Researcher: The target is a PaaI family thioesterase from Campylobacterales, possibly just one domain, and the binder is an antibody Fv.

Target: MGLKEKTHINIIELFTKLLGEKIRDFTLPPPSFEMMQCEIIDFNEAEKSLITKLPVLEQWQNPYGTMQGGMINAAIDNAVGPLSMLVAAPNMTRTIETKLIKAITMDIGFIYVKAKLAEEKKRRLTFEVEVVDENGVVYASSRVVNFIL

Starting antibody: VH: EVQLQESGPSLVKPSQTLSLTCSVTGDSSKIGQVSWIRKFPGNKLEYMGYIANKDYTNYHPSLKSRISITRDTSKNQYYLQLNSVTTEDTATYYCASFTGEVWGAGTTVTVSS VL: DIVLTQSPATLSVTPGDSVSLSCRASQSILNMLHWYQQKSHESPRLLIKYASESVSGIPSRFSGSGSGTDFTLSINSVETEDFGMYFCQQTLYEPKTFGGGTKLEIK

The two are predicted to dock like this:
Amino acid sequence: MGLKEKTHINIIELFTKLLGEKIRDFTLPPPSFEMMQCEIIDFNEAEKSLITKLPVLEQWQNPYGTMQGGMINAAIDNAVGPLSMLVAAPNMTRTIETKLIKAITMDIGFIYVKAKLAEEKKRRLTFEVEVVDENGVVYASSRVVNFIL
Amino acid sequence: EVQLQESGPSLVKPSQTLSLTCSVTGDSSKIGQVSWIRKFPGNKLEYMGYIANKDYTNYHPSLKSRISITRDTSKNQYYLQLNSVTTEDTATYYCASFTGEVWGAGTTVTVSS
Amino acid sequence: DIVLTQSPATLSVTPGDSVSLSCRASQSILNMLHWYQQKSHESPRLLIKYASESVSGIPSRFSGSGSGTDFTLSINSVETEDFGMYFCQQTLYEPKTFGGGTKLEIK
Repeated sequence: MGLKEKTHINIIELFTKLLGEKIRDFTLPPPSFEMMQCEIIDFNEAEKSLITKLPVLEQWQNPYGTMQGGMINAAIDNAVGPLSMLVAAPNMTRTIETKLIKAITMDIGFIYVKAKLAEEKKRRLTFEVEVVDENGVVYASSRVVNFIL
Repeated sequence: EVQLQESGPSLVKPSQTLSLTCSVTGDSSKIGQVSWIRKFPGNKLEYMGYIANKDYTNYHPSLKSRISITRDTSKNQYYLQLNSVTTEDTATYYCASFTGEVWGAGTTVTVSS
Repeated sequence: DIVLTQSPATLSVTPGDSVSLSCRASQSILNMLHWYQQKSHESPRLLIKYASESVSGIPSRFSGSGSGTDFTLSINSVETEDFGMYFCQQTLYEPKTFGGGTKLEIK
């Protein structure tokens, strides 16, 4: 699999081609993406899929020492957001439905968010997302629905 | 029309810090993100890093521990600082717009004892 | 790091010849490949962006093609001012990298 060894994709360059001169009107990397230290490590245009990598940070832990569910959703949306901008017309998140399967603890080091566009029907975009460790063990799965503006 | 010009010392001793300034003149509103690139003897180009909006920076991994790119928007200047230089840092240094459409003239820096 | 391999290392031609310069990437970089020219004692000059897009102020005799891993810069009817170094650069993956260059020289 080799998720740990993937090279970083330059998010600013990727969006410069898409946005042209309008890129000056955007804050890139997005502040939430930067705050979570996300890095894009894979983008497959044909499969409409994207993988982000981010560390498991202390400030995101609940009192039990596991990543708070709300922070897991933020990581998920920080993968869907960039993907949706690359593969669809301007759109907004409508729902995020997440199953928390295994606790995410700091000893994991890094998590990987694997997002793909599963369905586009008129103005509705449905993304399927998995949150995994470097070995592909699934910690969360999510179905995200965005609507084209 | 916009121009970029590098300035700084042409000679730096090993273990010292190399400091360069990139000055932007003309229509500076068209320059918001600046890159630093260097050319080694033998014509090898290396992309050192850039500074973007909100002072976001990105650096070549091999330089990350000793490089700093900053700016002063009130002066239309961008700065490169490279700590702990060795003779292997001898190169011509360029600043350029992020897209590579505008380049400074370059400044040659020799690192020698 | 993405390695860009340029060939040939040196290309000797007579003005008026048409030539092609090759750049091959170690993995797919989509079309995020750019071509630069650098003449003696000058700064690099962007010739072609995104593999095949023209750049304002660049003569039409320069054109680019390719995608994925194999890219070509073509110069139709080389002029005396075209002699110098040519570099490709990829910008998809960090760190951004340049090829080793092709020297275009007079025969």

Where is the site?

Modeller: Mainly near the target's N-terminus: the loop T7 to N10, helical residues including I12, E13 and K17, and a stretch from I23 to E34. Numbering is sequential along each chain, not by an antibody scheme. All structures and outcomes here are computed, and none has been tested experimentally.

Researcher: Each mutant is compared with the parent, the best design so far. What does heavy N53→Y + light Y50→V do?

Modeller: It underperforms in silico. In the parent, heavy N53 in CDR-H2 grazes target I23, R24 and F26, while light Y50 in CDR-L2 rests against target K17. The mutant cannot be placed reliably, so the cause is unclear.

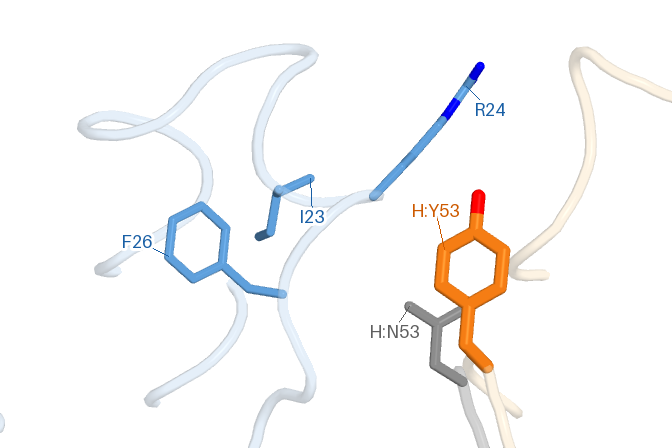
Heavy N53→Y laid onto the parent's pose near target I23, R24 and F26, with the old side chain gray, the new orange and target residues blue. Dashes in these pictures mark polar contacts in a single prediction; the discussion ignores those that don't recur across predictions.

Researcher: And heavy N53→Q + light N31→D?

Modeller: A predicted gain, making this the parent. The longer glutamine reaches the backbone of target F26 with a hydrogen bond. In CDR-L1, aspartate turns a hydrogen bond to target K17 into a salt bridge. Either could be responsible.

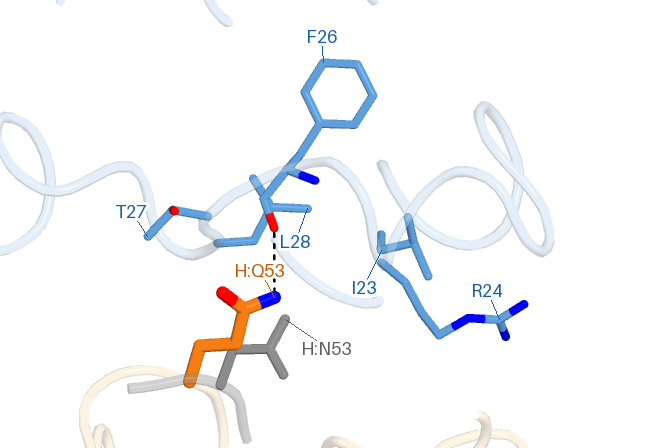
Heavy N53→Q beside target I23, R24, F26, T27 and L28.

Researcher: What about heavy K54→R + light M32→Y?

Modeller: This comes out ahead in the prediction and is carried forward. Heavy R54 only brushes the target, as lysine did. Light Y32 covers target E13, L14 and K17 like methionine, perhaps more snugly with its broad ring. Light Y50 also gains a hydrogen bond to target E13, while light K96 loses some contact there.

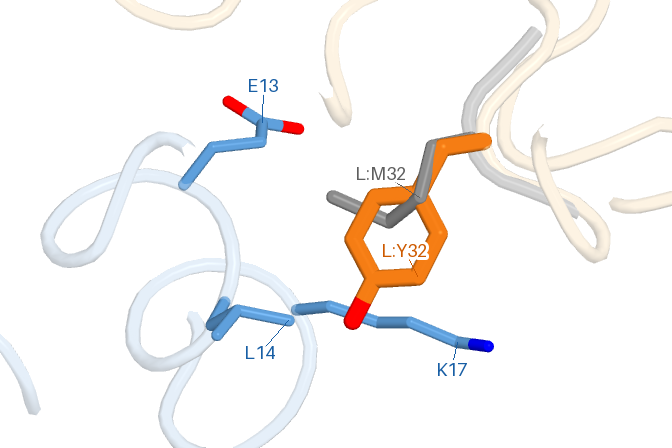
Light M32→Y against target E13, L14 and K17.

Researcher: Heavy Q53→S + light Y32→E?

Modeller: A large predicted loss, with no dependable binding mode. Serine shortens the reach toward target F26. Glutamate replaces the ring with a negative charge near target E13 and nonpolar L14, plausibly a poor match.

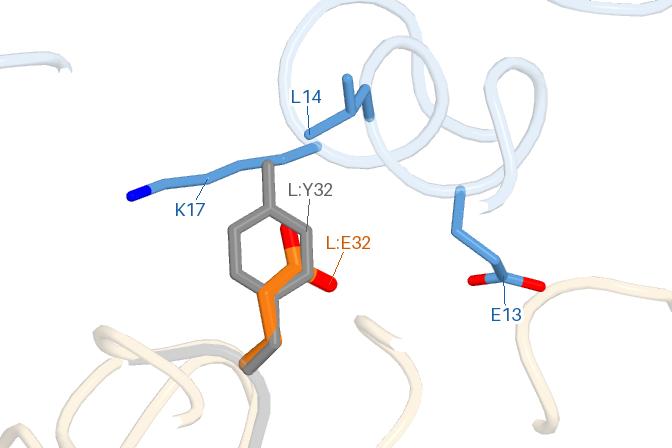
Light Y32→E with target E13, L14 and K17.

Researcher: How does heavy Y56→R + light Y93→F fare?

Modeller: It falls far behind in the prediction. Heavy Y56 lies against target I12, P29 and E34, whereas arginine merely skims L28 and P29. Light F93 in CDR-L3 preserves tyrosine's contacts with target T7 and I9, so the missing heavy-chain ring is the likelier cause.

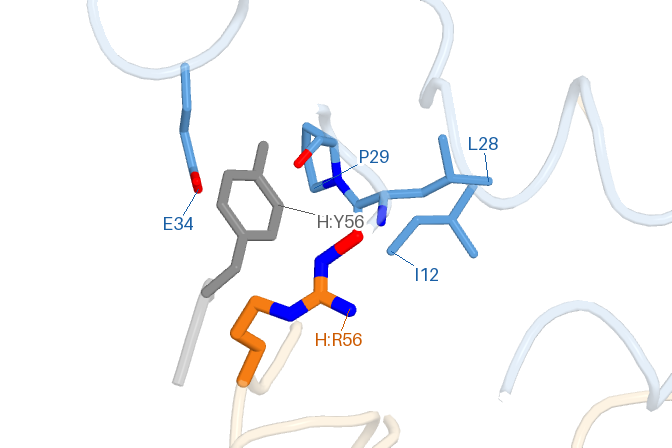
Heavy Y56→R near target I12, L28, P29 and E34.

Researcher: And heavy Y56→F + light T91→S?

Modeller: That is predicted to be harmless but no advance, so the parent stays. Phenylalanine keeps the same target contacts, suggesting the ring matters more than the hydroxyl. Light S91, like threonine, hydrogen-bonds to target E13.

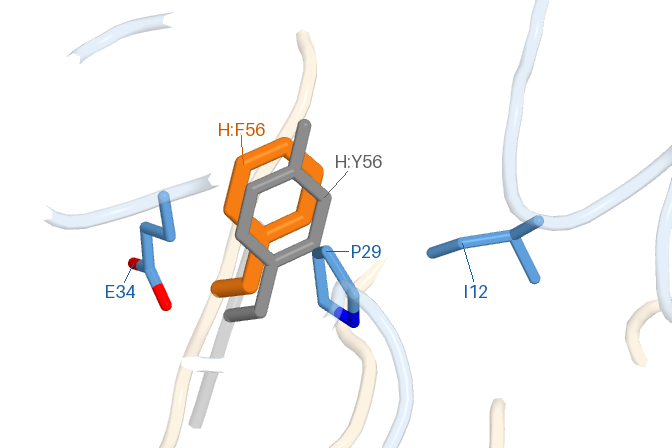
Heavy Y56→F against target I12, P29 and E34.

Researcher: What happens with light T91→V + light E94→D?

Modeller: It outperforms in silico and becomes the parent. Valine, shaped like threonine, still touches target E13 but loses the hydrogen bond. The shorter aspartate keeps the backbone bond to target H8 and adds a hydrogen bond to N10, which may compensate. Light K96 also regains close contact with target E13 as light Y32 loses it.

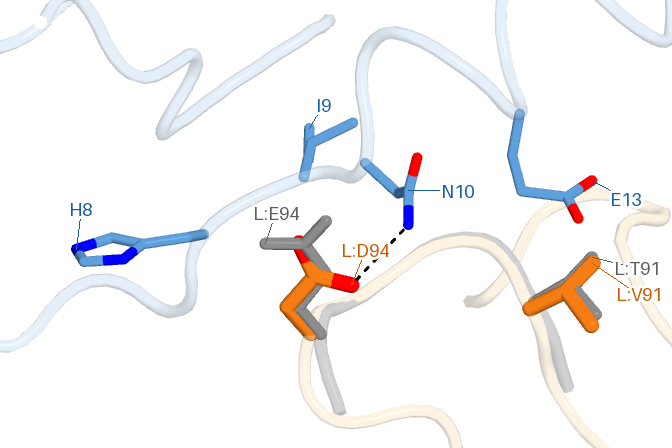
Light T91→V + light E94→D with target H8, I9, N10 and E13.

Researcher: Heavy F98→L + light D94→I?

Modeller: The pair is predicted to be harmful. Heavy F98 in CDR-H3 presses against target I12 and E13, but the smaller leucine only grazes I12 and T16. Isoleucine keeps the backbone bond and touches target I9, yet cannot hydrogen-bond to N10. Both losses may count.

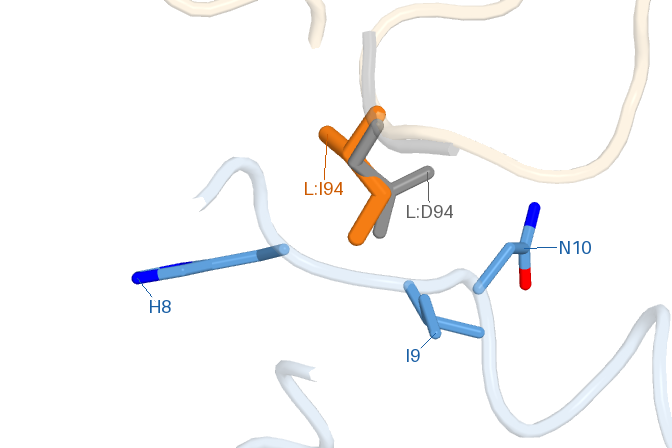
Light D94→I beside target H8, I9 and N10.

Researcher: What of heavy G32→D + light Y93→V?

Modeller: This is predicted to be helpful, and both changes are kept. Glycine in CDR-H1 has no consistent target contact, whereas aspartate forms a salt bridge with target R24. Valine retains target T7 but gives up I9, so a ring seems unnecessary there. Neither change can be credited alone.

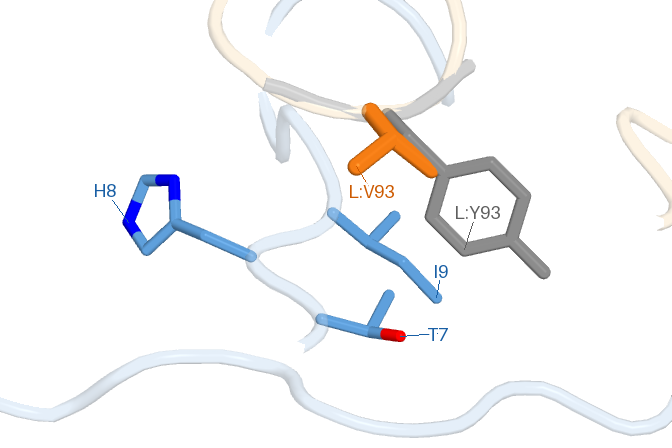
Light Y93→V near target T7, H8 and I9.

Researcher: And light V91→T + light L92→A?

Modeller: It underperforms badly in silico. Threonine restores the hydrogen bond to target E13, but alanine loses leucine's hydrophobic contact with target I9. Light D94 also loses its backbone bond to target H8. Since earlier parents tolerate threonine, the shortened leucine is the main suspect.

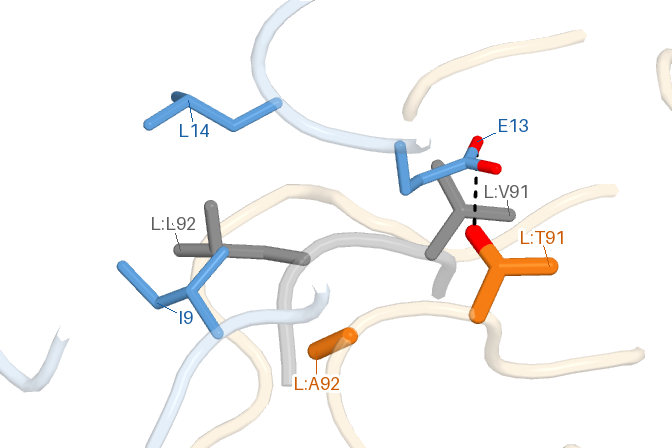
Light V91→T + light L92→A with target I9, E13 and L14.

Researcher: Heavy Q53→Y + light Y32→M?

Modeller: A predicted loss. Heavy Y53 makes only glancing contacts and lacks glutamine's bond to the target F26 backbone. Methionine still covers target L14 and K17 and adds E13, so the lost bond is the more visible cost.

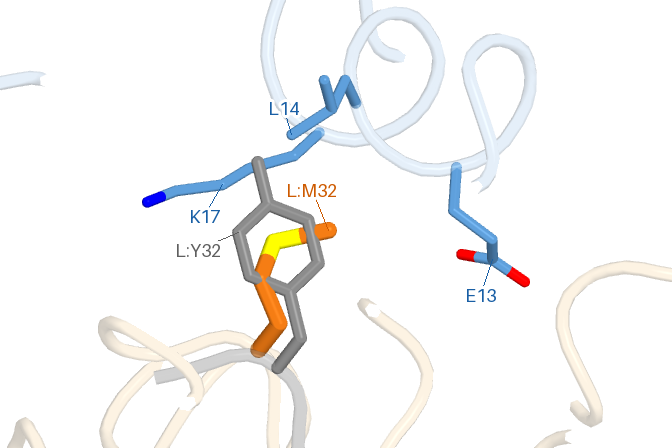
Light Y32→M against target E13, L14 and K17.

Researcher: How about light V93→I + light D94→P?

Modeller: The mutant comes out far behind in the prediction. Isoleucine touches target T7 as valine does. Proline stays close to the target loop, but all of aspartate's hydrogen bonds to H8 and N10 vanish. Proline has no backbone NH or polar side chain, which probably explains the drop.

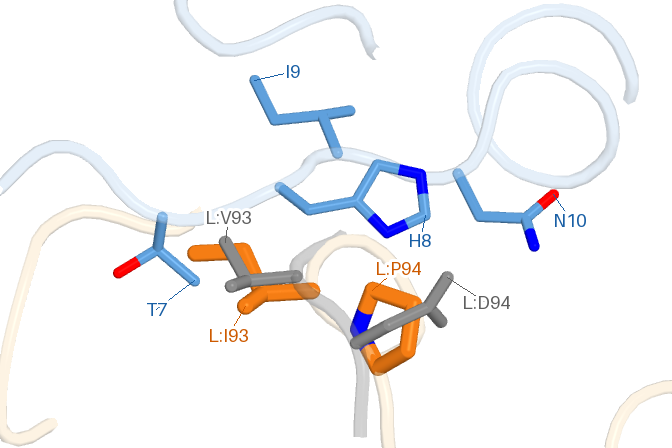
Light V93→I + light D94→P along target T7, H8, I9 and N10.

Researcher: Light Y32→S + light V91→Y?

Modeller: This is predicted to be very harmful, and its placement is uncertain. Serine is presumably too small to cover target L14 and K17, while tyrosine may crowd the space valine fills beside target E13.

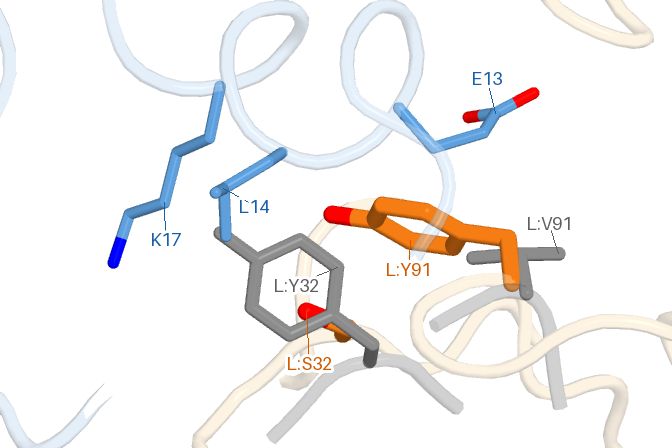
Light Y32→S + light V91→Y near target E13, L14 and K17.

Researcher: And light Y32→Q + light D94→F?

Modeller: A large predicted loss, without a trustworthy structure. Glutamine offers target L14 less nonpolar surface, and phenylalanine cannot make aspartate's side-chain hydrogen bonds to target H8 and N10. Their effects cannot be separated.

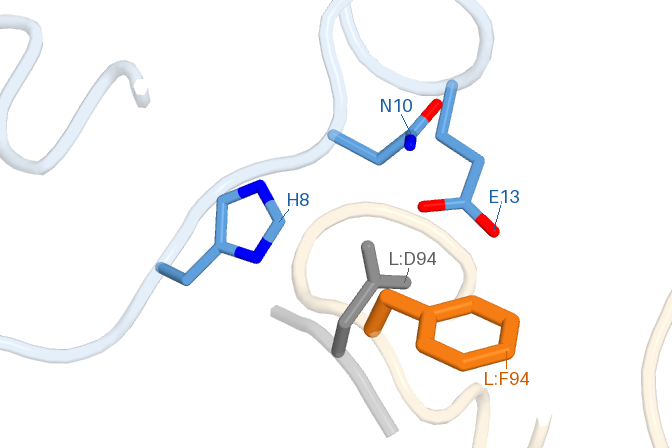
Light D94→F near target H8, N10 and E13.

Researcher: What does heavy D32→N + light Y50→D do?

Modeller: It draws about level in the prediction, leaving the parent in place. Neutral asparagine loses the salt bridge to target R24. Light D50 still touches target K17 but loses tyrosine's bond to its backbone. New contacts, including a salt bridge from heavy R54 to target E34, may offset those losses.

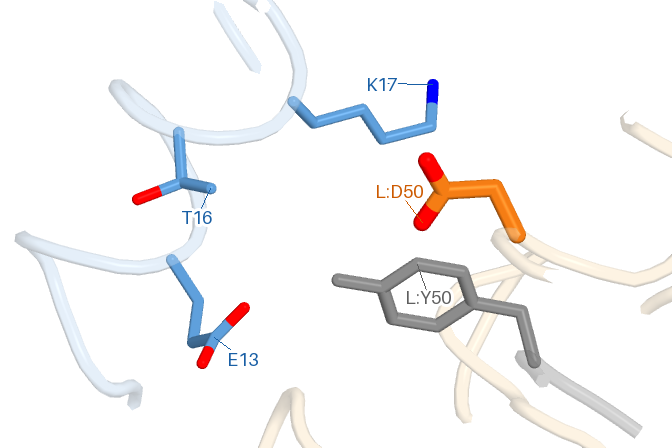
Light Y50→D beside target E13, T16 and K17.

Researcher: Heavy Y50→N + light V91→Y?

Modeller: It underperforms by a wide margin in silico. Heavy Y50 in CDR-H2 hydrogen-bonds to target N10 and covers I12, while the shorter asparagine makes no lasting contact. Light Y91 still touches target E13, though its bulk may contribute to the loss.

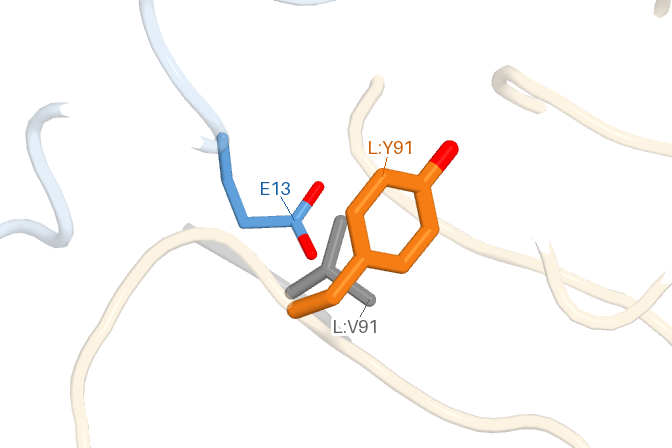
Light V91→Y next to target E13.

Researcher: Which design is best overall?

Modeller: The current parent, far ahead of the start in the prediction, with a confidently modelled interface. It carries heavy G32→D + N53→Q + K54→R and light N31→D + M32→Y + T91→V + Y93→V + E94→D.

Final antibody: VH: EVQLQESGPSLVKPSQTLSLTCSVTGDSSKIDQVSWIRKFPGNKLEYMGYIAQRDYTNYHPSLKSRISITRDTSKNQYYLQLNSVTTEDTATYYCASFTGEVWGAGTTVTVSS VL: DIVLTQSPATLSVTPGDSVSLSCRASQSILDYLHWYQQKSHESPRLLIKYASESVSGIPSRFSGSGSGTDFTLSINSVETEDFGMYFCQQVLVDPKTFGGGTKLEIK

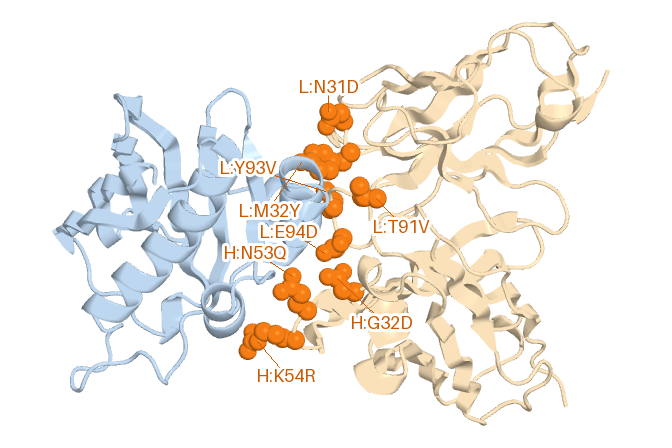
The final complex, with the target pale blue, the binder pale orange and side chains differing from the start as orange spheres.

Researcher: What does this target want from a binder?

Modeller: The predictions favor aromatic rings at heavy 50, 56 and 98, over target I12, P29 and E13, and tyrosine at light 32, over target L14 and K17. Along target T7 to N10, they favor leucine at light 92 and aspartate at light 94, with backbone hydrogen bonds intact. Light 91 suits a small side chain, and valine suffices at light 93.

The favored polar pairings are heavy Q53 with the target F26 backbone, light D31 with target K17, light K96 with target E13 and, less critically, heavy D32 with target R24.

Since the changes come in pairs, individual blame is inferred. Still, the predictions argue against replacing those heavy-chain rings with nonaromatic residues, shortening light L92, or placing tyrosine at heavy 53 or light 91, serine, glutamine or glutamate at light 32, or proline or bulky hydrophobic residues at light 94.